Q: The target is the bacterial large ribosomal subunit protein uL22: MLSVARARFLRITPRKLRVVADLVRGRTVAQAIVILDHTPKHGSAVLKKILKSAQTSAQIKDPAAKPEELRIATLTVDGGPVLKRWMPRAHGRATPIIKRTAHAVVELEKESAPEPKARIAK

The starting binder is an antibody Fv: VH: QVQLVQSGSELKKPGASVKVSCKASGYTISKHLMNWVRQAPGQGLEWMGWIYASDSVLTYAQGFTGRFVFSLDTSVSTAYLQISSLKAEDTAVYYCARLTLKIDGGLLFDFYSDVWGQGTTVTVSS VL: DIQMTQSPSTLSASVGDRVTITCRASQSISSSLAWYQQKPGKAPKLLIYKASTLQSGVPSRFSGSGSGTEFTLTISSLQPDDFATYYCQQSYDFPFTFGQGTKLEIK

Co-folded model of the target and the binder:
Amino acid sequence: MLSVARARFLRITPRKLRVVADLVRGRTVAQAIVILDHTPKHGSAVLKKILKSAQTSAQIKDPAAKPEELRIATLTVDGGPVLKRWMPRAHGRATPIIKRTAHAVVELEKESAPEPKARIAK
Amino acid sequence: QVQLVQSGSELKKPGASVKVSCKASGYTISKHLMNWVRQAPGQGLEWMGWIYASDSVLTYAQGFTGRFVFSLDTSVSTAYLQISSLKAEDTAVYYCARLTLKIDGGLLFDFYSDVWGQGTTVTVSS
Amino acid sequence: DIQMTQSPSTLSASVGDRVTITCRASQSISSSLAWYQQKPGKAPKLLIYKASTLQSGVPSRFSGSGSGTEFTLTISSLQPDDFATYYCQQSYDFPFTFGQGTKLEIK
């Protein structure tokens, strides 16, 4: 494991974030960025920021690390606390507002260099 | 009328460099991927890698991680392949192709090359 | 790397024949497979993506099937214009490898 990025209290439901996480789990950061940029869902921008944070952390440890050399080894999405708010209304009543949150953990590994071998069946 | 037009054929000596251009028209090059494919004489197709303008991400296939450099100039809608320290084995036709991503509603995604340049023949001989 | 193996390497057939070309992956690629046609001296042309989806403008005599590790390209009634080399390509994981090609020769 080269780097970890944790994001907590994300303003998105865990279910919505998991849909996007499933598209990129096990991919390289390079692949994941392309996939997320072409996925028109709220969680795509959220997850891309978390991946970029993990990439930056990996580059601190290995300044030559490139997105295509970094694989998403772990991507977990958990439920966070429910945020409860009250919206004041007329006649002394209040309406509860319930906001679900999510937590995400991204772990990156440097991909092993493949052995150089001739590609005979091109 | 999406179109990719590549630069003309090149005749080079070993040790020289070449820069193949691939000009895109009819779409926004920065919103799509571009990949490069090599075909040696009488041989099949070989995927060299891709470049994507957003966040300057790219990937080279193994075997292309040294002397081969992809670049992109979005201001002139042109992708480039530069090959340094040319060898006789680099003799081939080099294609650029727009790589399109489709994602189904599930976990499936698919990349495919829907638009191809006409190819650039690079010949390396003494 | 995911190896893509096509069979046969060369196929001879007559106009009107039904021909089938097979592409096998060394591991499951789900349905992430495309088929290309290449005529001599020309760039490849996309025929089918996502294993079975026909590209716009491609004649309906072309069809694709399969998932996982085994895929087929079928031409239901061979035409003289179909003389070409055919390549499969997986896009499941890097590098996006091609099969070695199948040359279709018309008798």

How does it sit on the target?

A: Every structure and outcome here is a prediction, with no binding measurement behind it. Numbering runs sequentially along each chain.

The Fv centres on a target helix. VH Leu33, Trp50, Tyr52, Leu101 and Phe111 surround target Val34, while VH Tyr52 and Ser54 hydrogen-bond to target Asp37. VH Asp55 forms salt bridges with target Lys48 and Lys52, and VL Phe94 rests against target Gln31. This design is our first reference.

Q: What does VH Y52V/I103R do?

A: Predicted affinity decreases. In the reference, Tyr52 of CDR-H2 lies against target Val34, Asp37 and His38, and Ile103 of CDR-H3 meets target Thr39. Valine lacks tyrosine's reach and hydroxyl, while arginine adds length and charge. The mutant has no reliable pose, so either swap could be responsible.

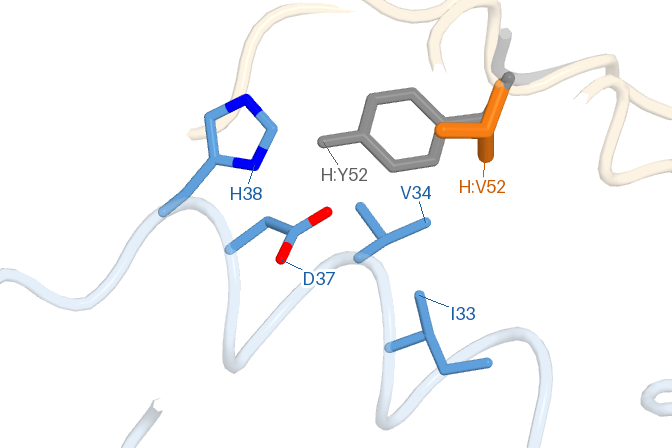
VH Y52V is overlaid on the reference pose near target Val34, Asp37 and His38, with the old side chain gray, the new one orange and target residues blue. The close-ups each come from a single predicted structure, whose polar contacts are dashed; some don't hold up in repeat predictions, and the text doesn't count them.

Q: And VH Y52I/L101F?

A: This pair is expected to hurt. Leu101 in CDR-H3 fits against target Val34, Ile35 and His38, where a rigid ring may be crowded. Isoleucine at VH 52 cannot hydrogen-bond to target Asp37 through its side chain. Both explanations are inferences, since the mutant's placement is uncertain.

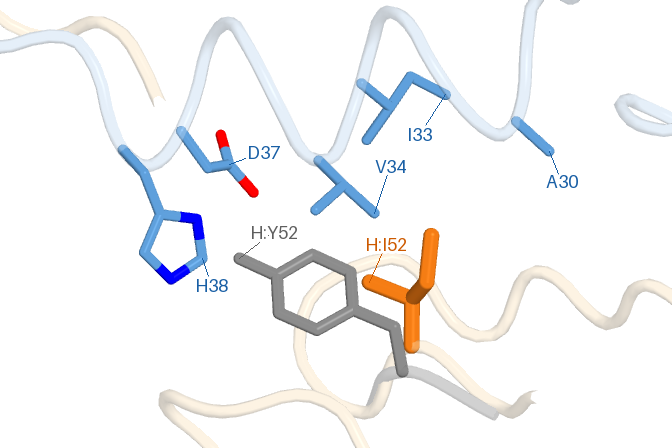
VH Y52I is overlaid on the reference pose beside target Val34, Asp37 and His38.

Q: How about VH Y52F/G106N?

A: Predicted affinity falls, and no dependable pose emerges. Phenylalanine keeps the ring but drops the hydroxyl that bonds to target Asp37. However, Gly106 in CDR-H3, which only grazes target Leu23, may permit a loop shape that asparagine disfavors.

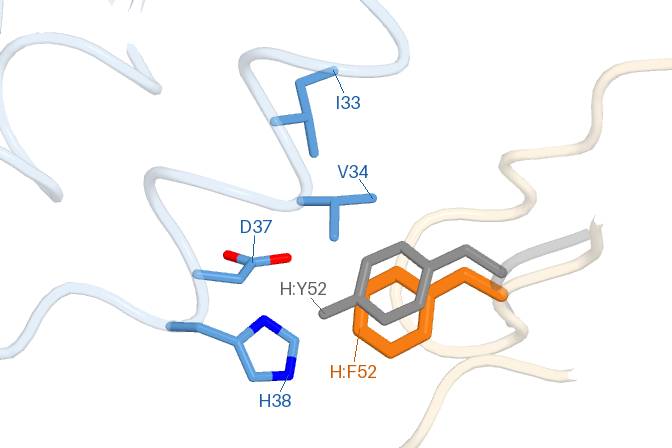
VH Y52F is shown with target Ile33, Val34, Asp37 and His38.

Q: What happens with VH L107F/F109L?

A: Predicted affinity is about level, so the reference stays. In CDR-H3, position 107 trades target Asp22 for the greasier Val19 and Leu23, and Leu109 keeps phenylalanine's contacts with target Arg27 and Ile35. The pose shifts: VH Asp55 settles against target Lys52, but VH Phe111 leaves target Val34 and VL Tyr92 loses its backbone hydrogen bond to target Arg27. Gains and losses may cancel.

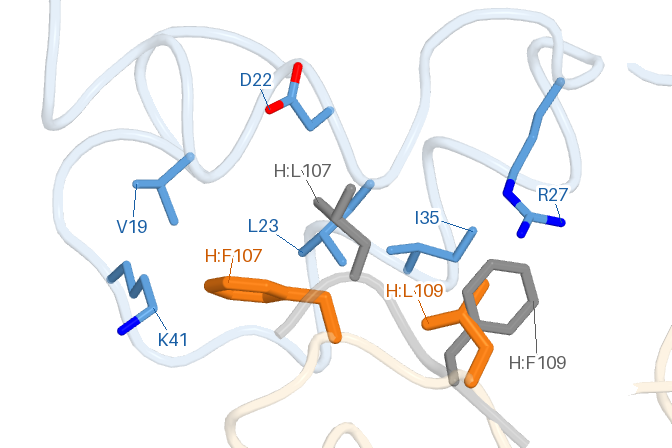
VH L107F/F109L is shown with target Val19, Asp22, Leu23, Arg27 and Ile35.

Q: And VH Y52F/F111L?

A: These swaps are expected to hurt. They remove the hydroxyl facing target Asp37 and shrink a CDR-H3 side chain that covers target Val34. Either loss could matter, but the new contacts cannot be assigned confidently.

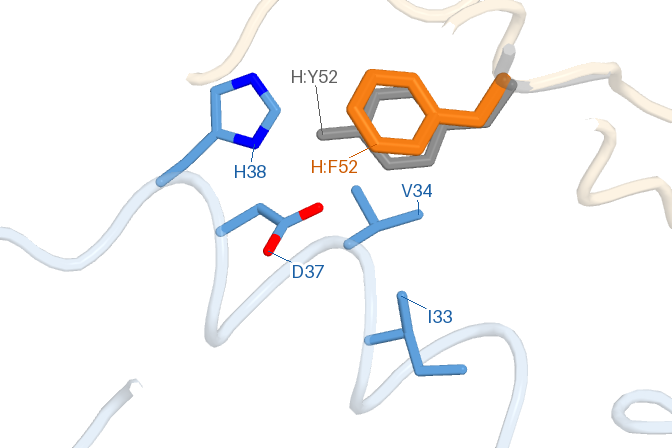
VH Y52F is laid onto the reference pose near target Val34, Asp37 and His38.

Q: What about VH L33Y/L58G?

A: Modelled affinity decreases, without a trustworthy pose. Leu33 in CDR-H1 touches target Val34, and tyrosine may be too bulky there. Leu58 in CDR-H2 only brushes target Glu68, though glycine could loosen that loop.

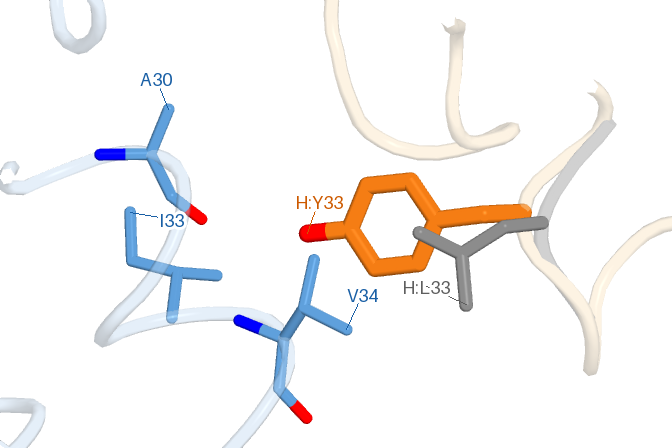
VH L33Y is laid onto the reference pose beside target Ala30, Ile33 and Val34.

Q: How does VH Y52W/T59H fare?

A: It is expected to hurt. Tryptophan is larger than tyrosine and places its hydrogen-bond donor differently, which may suit target Asp37 poorly. Histidine also replaces a small CDR-H2 residue lying against target Glu68. The mutant's position is too uncertain to separate these effects.

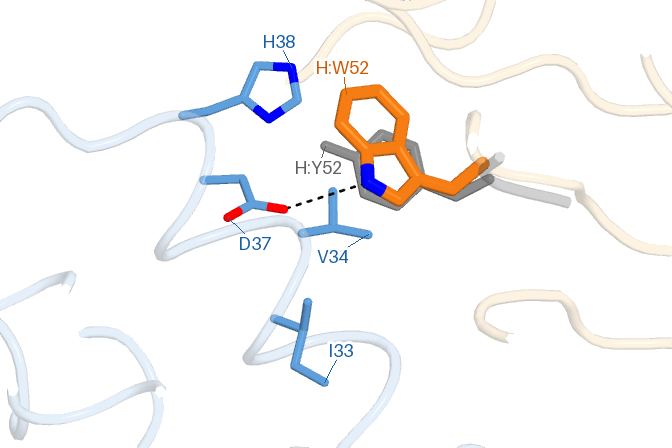
VH Y52W is shown with target Ile33, Val34, Asp37 and His38.

Q: What does VH F109L/F111W do?

A: Predicted affinity increases greatly, and this mutant becomes the reference. Leu109 keeps the contacts with target Arg27 and Ile35, while Trp111 spans target Val34 and Ile35, where phenylalanine covers only Val34. VH Leu107 loses its contact with target Asp22. The broader ring plausibly covers the hydrophobic patch better. F109L also appears in the earlier level result, which points toward F111W, but neither swap is tested alone.

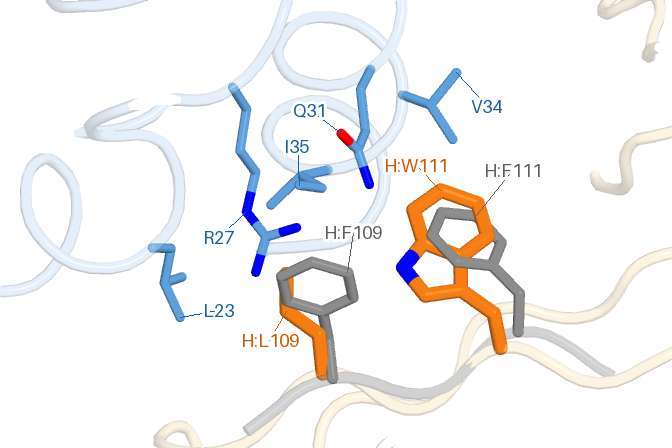
VH F109L/F111W is shown with target Arg27, Gln31, Val34 and Ile35.

Q: And VH S54K with VL F94Y?

A: The pair is expected to help, and both swaps carry forward. In CDR-H2, Lys54 replaces serine's hydrogen bond to target Asp37 with a salt bridge and close packing, despite nearing the positive target Lys48. Tyr94 in CDR-L3 keeps the contact with target Gln31, and VH Ile103 gains one with target Ile35. The new charge pair is a plausible cause, though the VL swap may contribute.

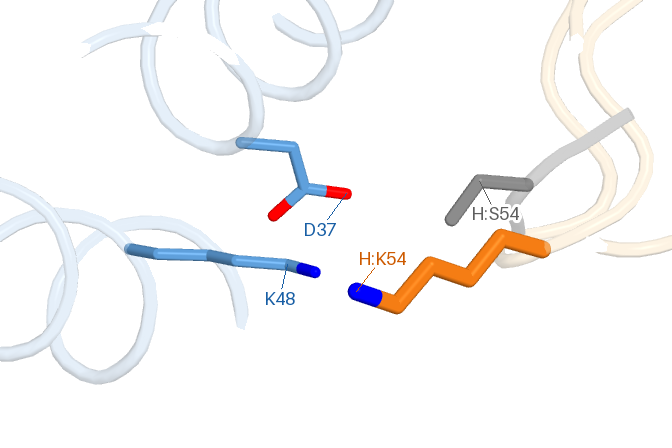
VH S54K is shown with target Asp37 and Lys48.

Q: What about VH Y52R/K54Y?

A: Predicted affinity decreases sharply, and the mutant cannot be placed reliably. Both partners of target Asp37 change at once. The pair still offers a ring and a positive charge, so their exact positions probably matter.

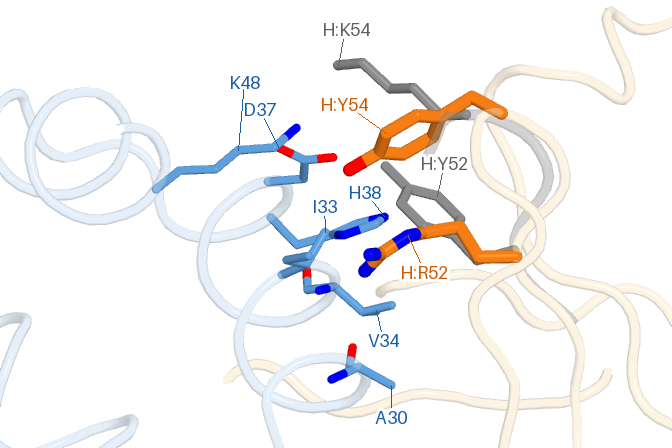
VH Y52R/K54Y is overlaid on the reference pose near target Val34, Asp37, His38 and Lys48.

Q: And VH Y52T/L101I?

A: This mutant is expected to hurt. Thr52 only skims target Val34, giving up tyrosine's packing and hydrogen bond. Ile101 keeps target Ile35 and His38 but loses Val34. VH Trp50 also lets go of target Gln31, and VH Ile103 of target Ile35 and His38, suggesting a looser fit along the helix.

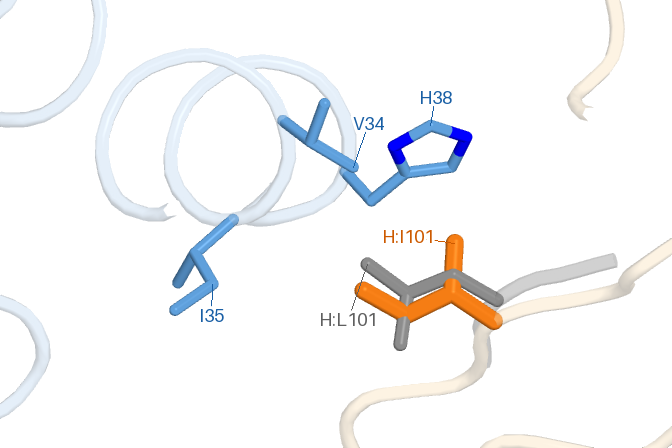
VH L101I is shown with target Val34, Ile35 and His38.

Q: How does VH L107G/D110N do?

A: Predicted affinity increases, making this the reference. Leu107 has only glancing contacts with target Val19, Leu23, Thr39 and Lys41, as does Gly107 with target Leu23 and Ile120. VH 110 has no stable target contact before or after. VH Leu101 even loses target Val34, and VH Ile103 loses target Ile35. The contacts do not explain the gain; altered CDR-H3 shape or charge might.

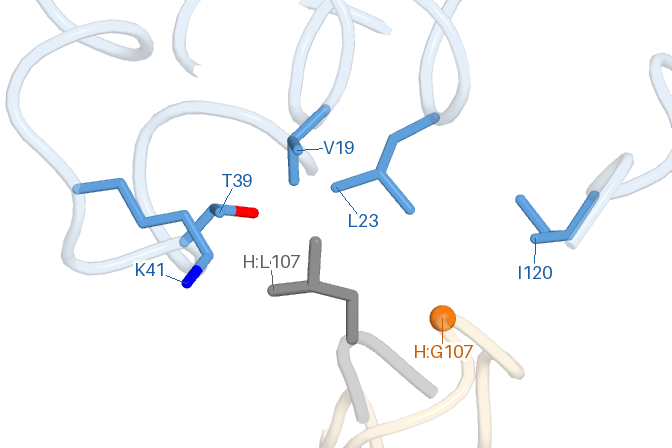
VH L107G is shown with target Val19, Leu23, Thr39, Lys41 and Ile120.

Q: What about VH D55S with VL S30Y?

A: Predicted affinity is essentially unchanged, and neither swap is kept. Ser55 gives up aspartate's packing and its salt bridges to target Lys48 and Lys52, and VH Lys54 loses its bridge to target Asp37. Relief of like-charge pairs may compensate: VH Asp55 with target Asp37, and VH Lys54 with target Lys48. Position 30 in CDR-L1 makes no lasting target contact either way.

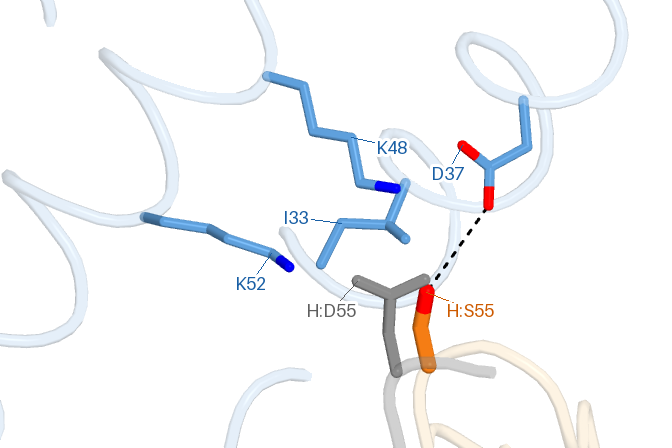
VH D55S is shown with target Ile33, Asp37, Lys48 and Lys52.

Q: And VH W50Y with VL D93T?

A: These are expected to hurt badly. Trp50 in CDR-H2 covers target Ala30, Gln31 and Val34, whereas tyrosine scarcely reaches the latter two. In CDR-L3, Asp93 rests against target Lys117, while threonine just brushes target Ala118. VH Val57 moves from target Pro67 to Ile33, and VH Leu58 leaves target Glu68. Losing the broad ring is a likely cause, but the VL swap may share the blame.

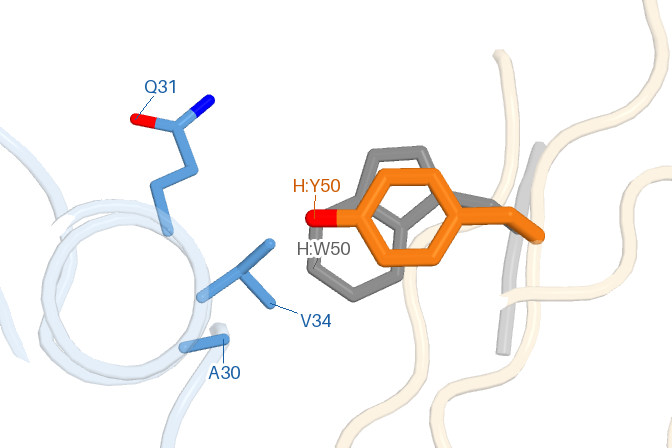
VH W50Y is shown with target Ala30, Gln31 and Val34.

Q: Which design comes out best overall?

A: It carries VH S54K/L107G/F109L/D110N/F111W and VL F94Y. Its predicted affinity is far above the start's, and its interface is modelled with moderate confidence. Its sequence is: VH: QVQLVQSGSELKKPGASVKVSCKASGYTISKHLMNWVRQAPGQGLEWMGWIYAKDSVLTYAQGFTGRFVFSLDTSVSTAYLQISSLKAEDTAVYYCARLTLKIDGGGLLNWYSDVWGQGTTVTVSS VL: DIQMTQSPSTLSASVGDRVTITCRASQSISSSLAWYQQKPGKAPKLLIYKASTLQSGVPSRFSGSGSGTEFTLTISSLQPDDFATYYCQQSYDYPFTFGQGTKLEIK

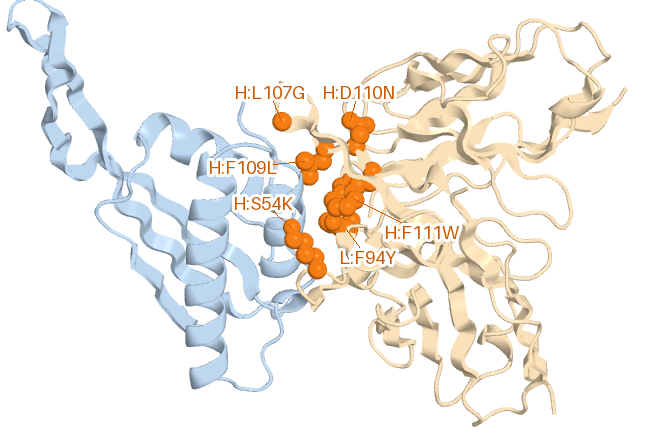
The final complex shows the target in pale blue and the binder in pale orange, with changed side chains as orange spheres.

Q: What does this target want from a binder?

A: The predictions favor hydrophobic cover over target Val34 and Ile35, with tryptophans at VH 50 and 111 and leucines at VH 33, 101 and 109. Beside target Asp37, they favor tyrosine at VH 52 for its ring and hydroxyl, and lysine at VH 54 for its charge. VH 107 appears not to need a large side chain, and the salt bridges of VH Asp55 look dispensable.

They argue against shrinking VH Trp50 or replacing VH Tyr52, where every substitute comes with lower predicted affinity. Because all swaps come in pairs, each single-position preference remains an inference.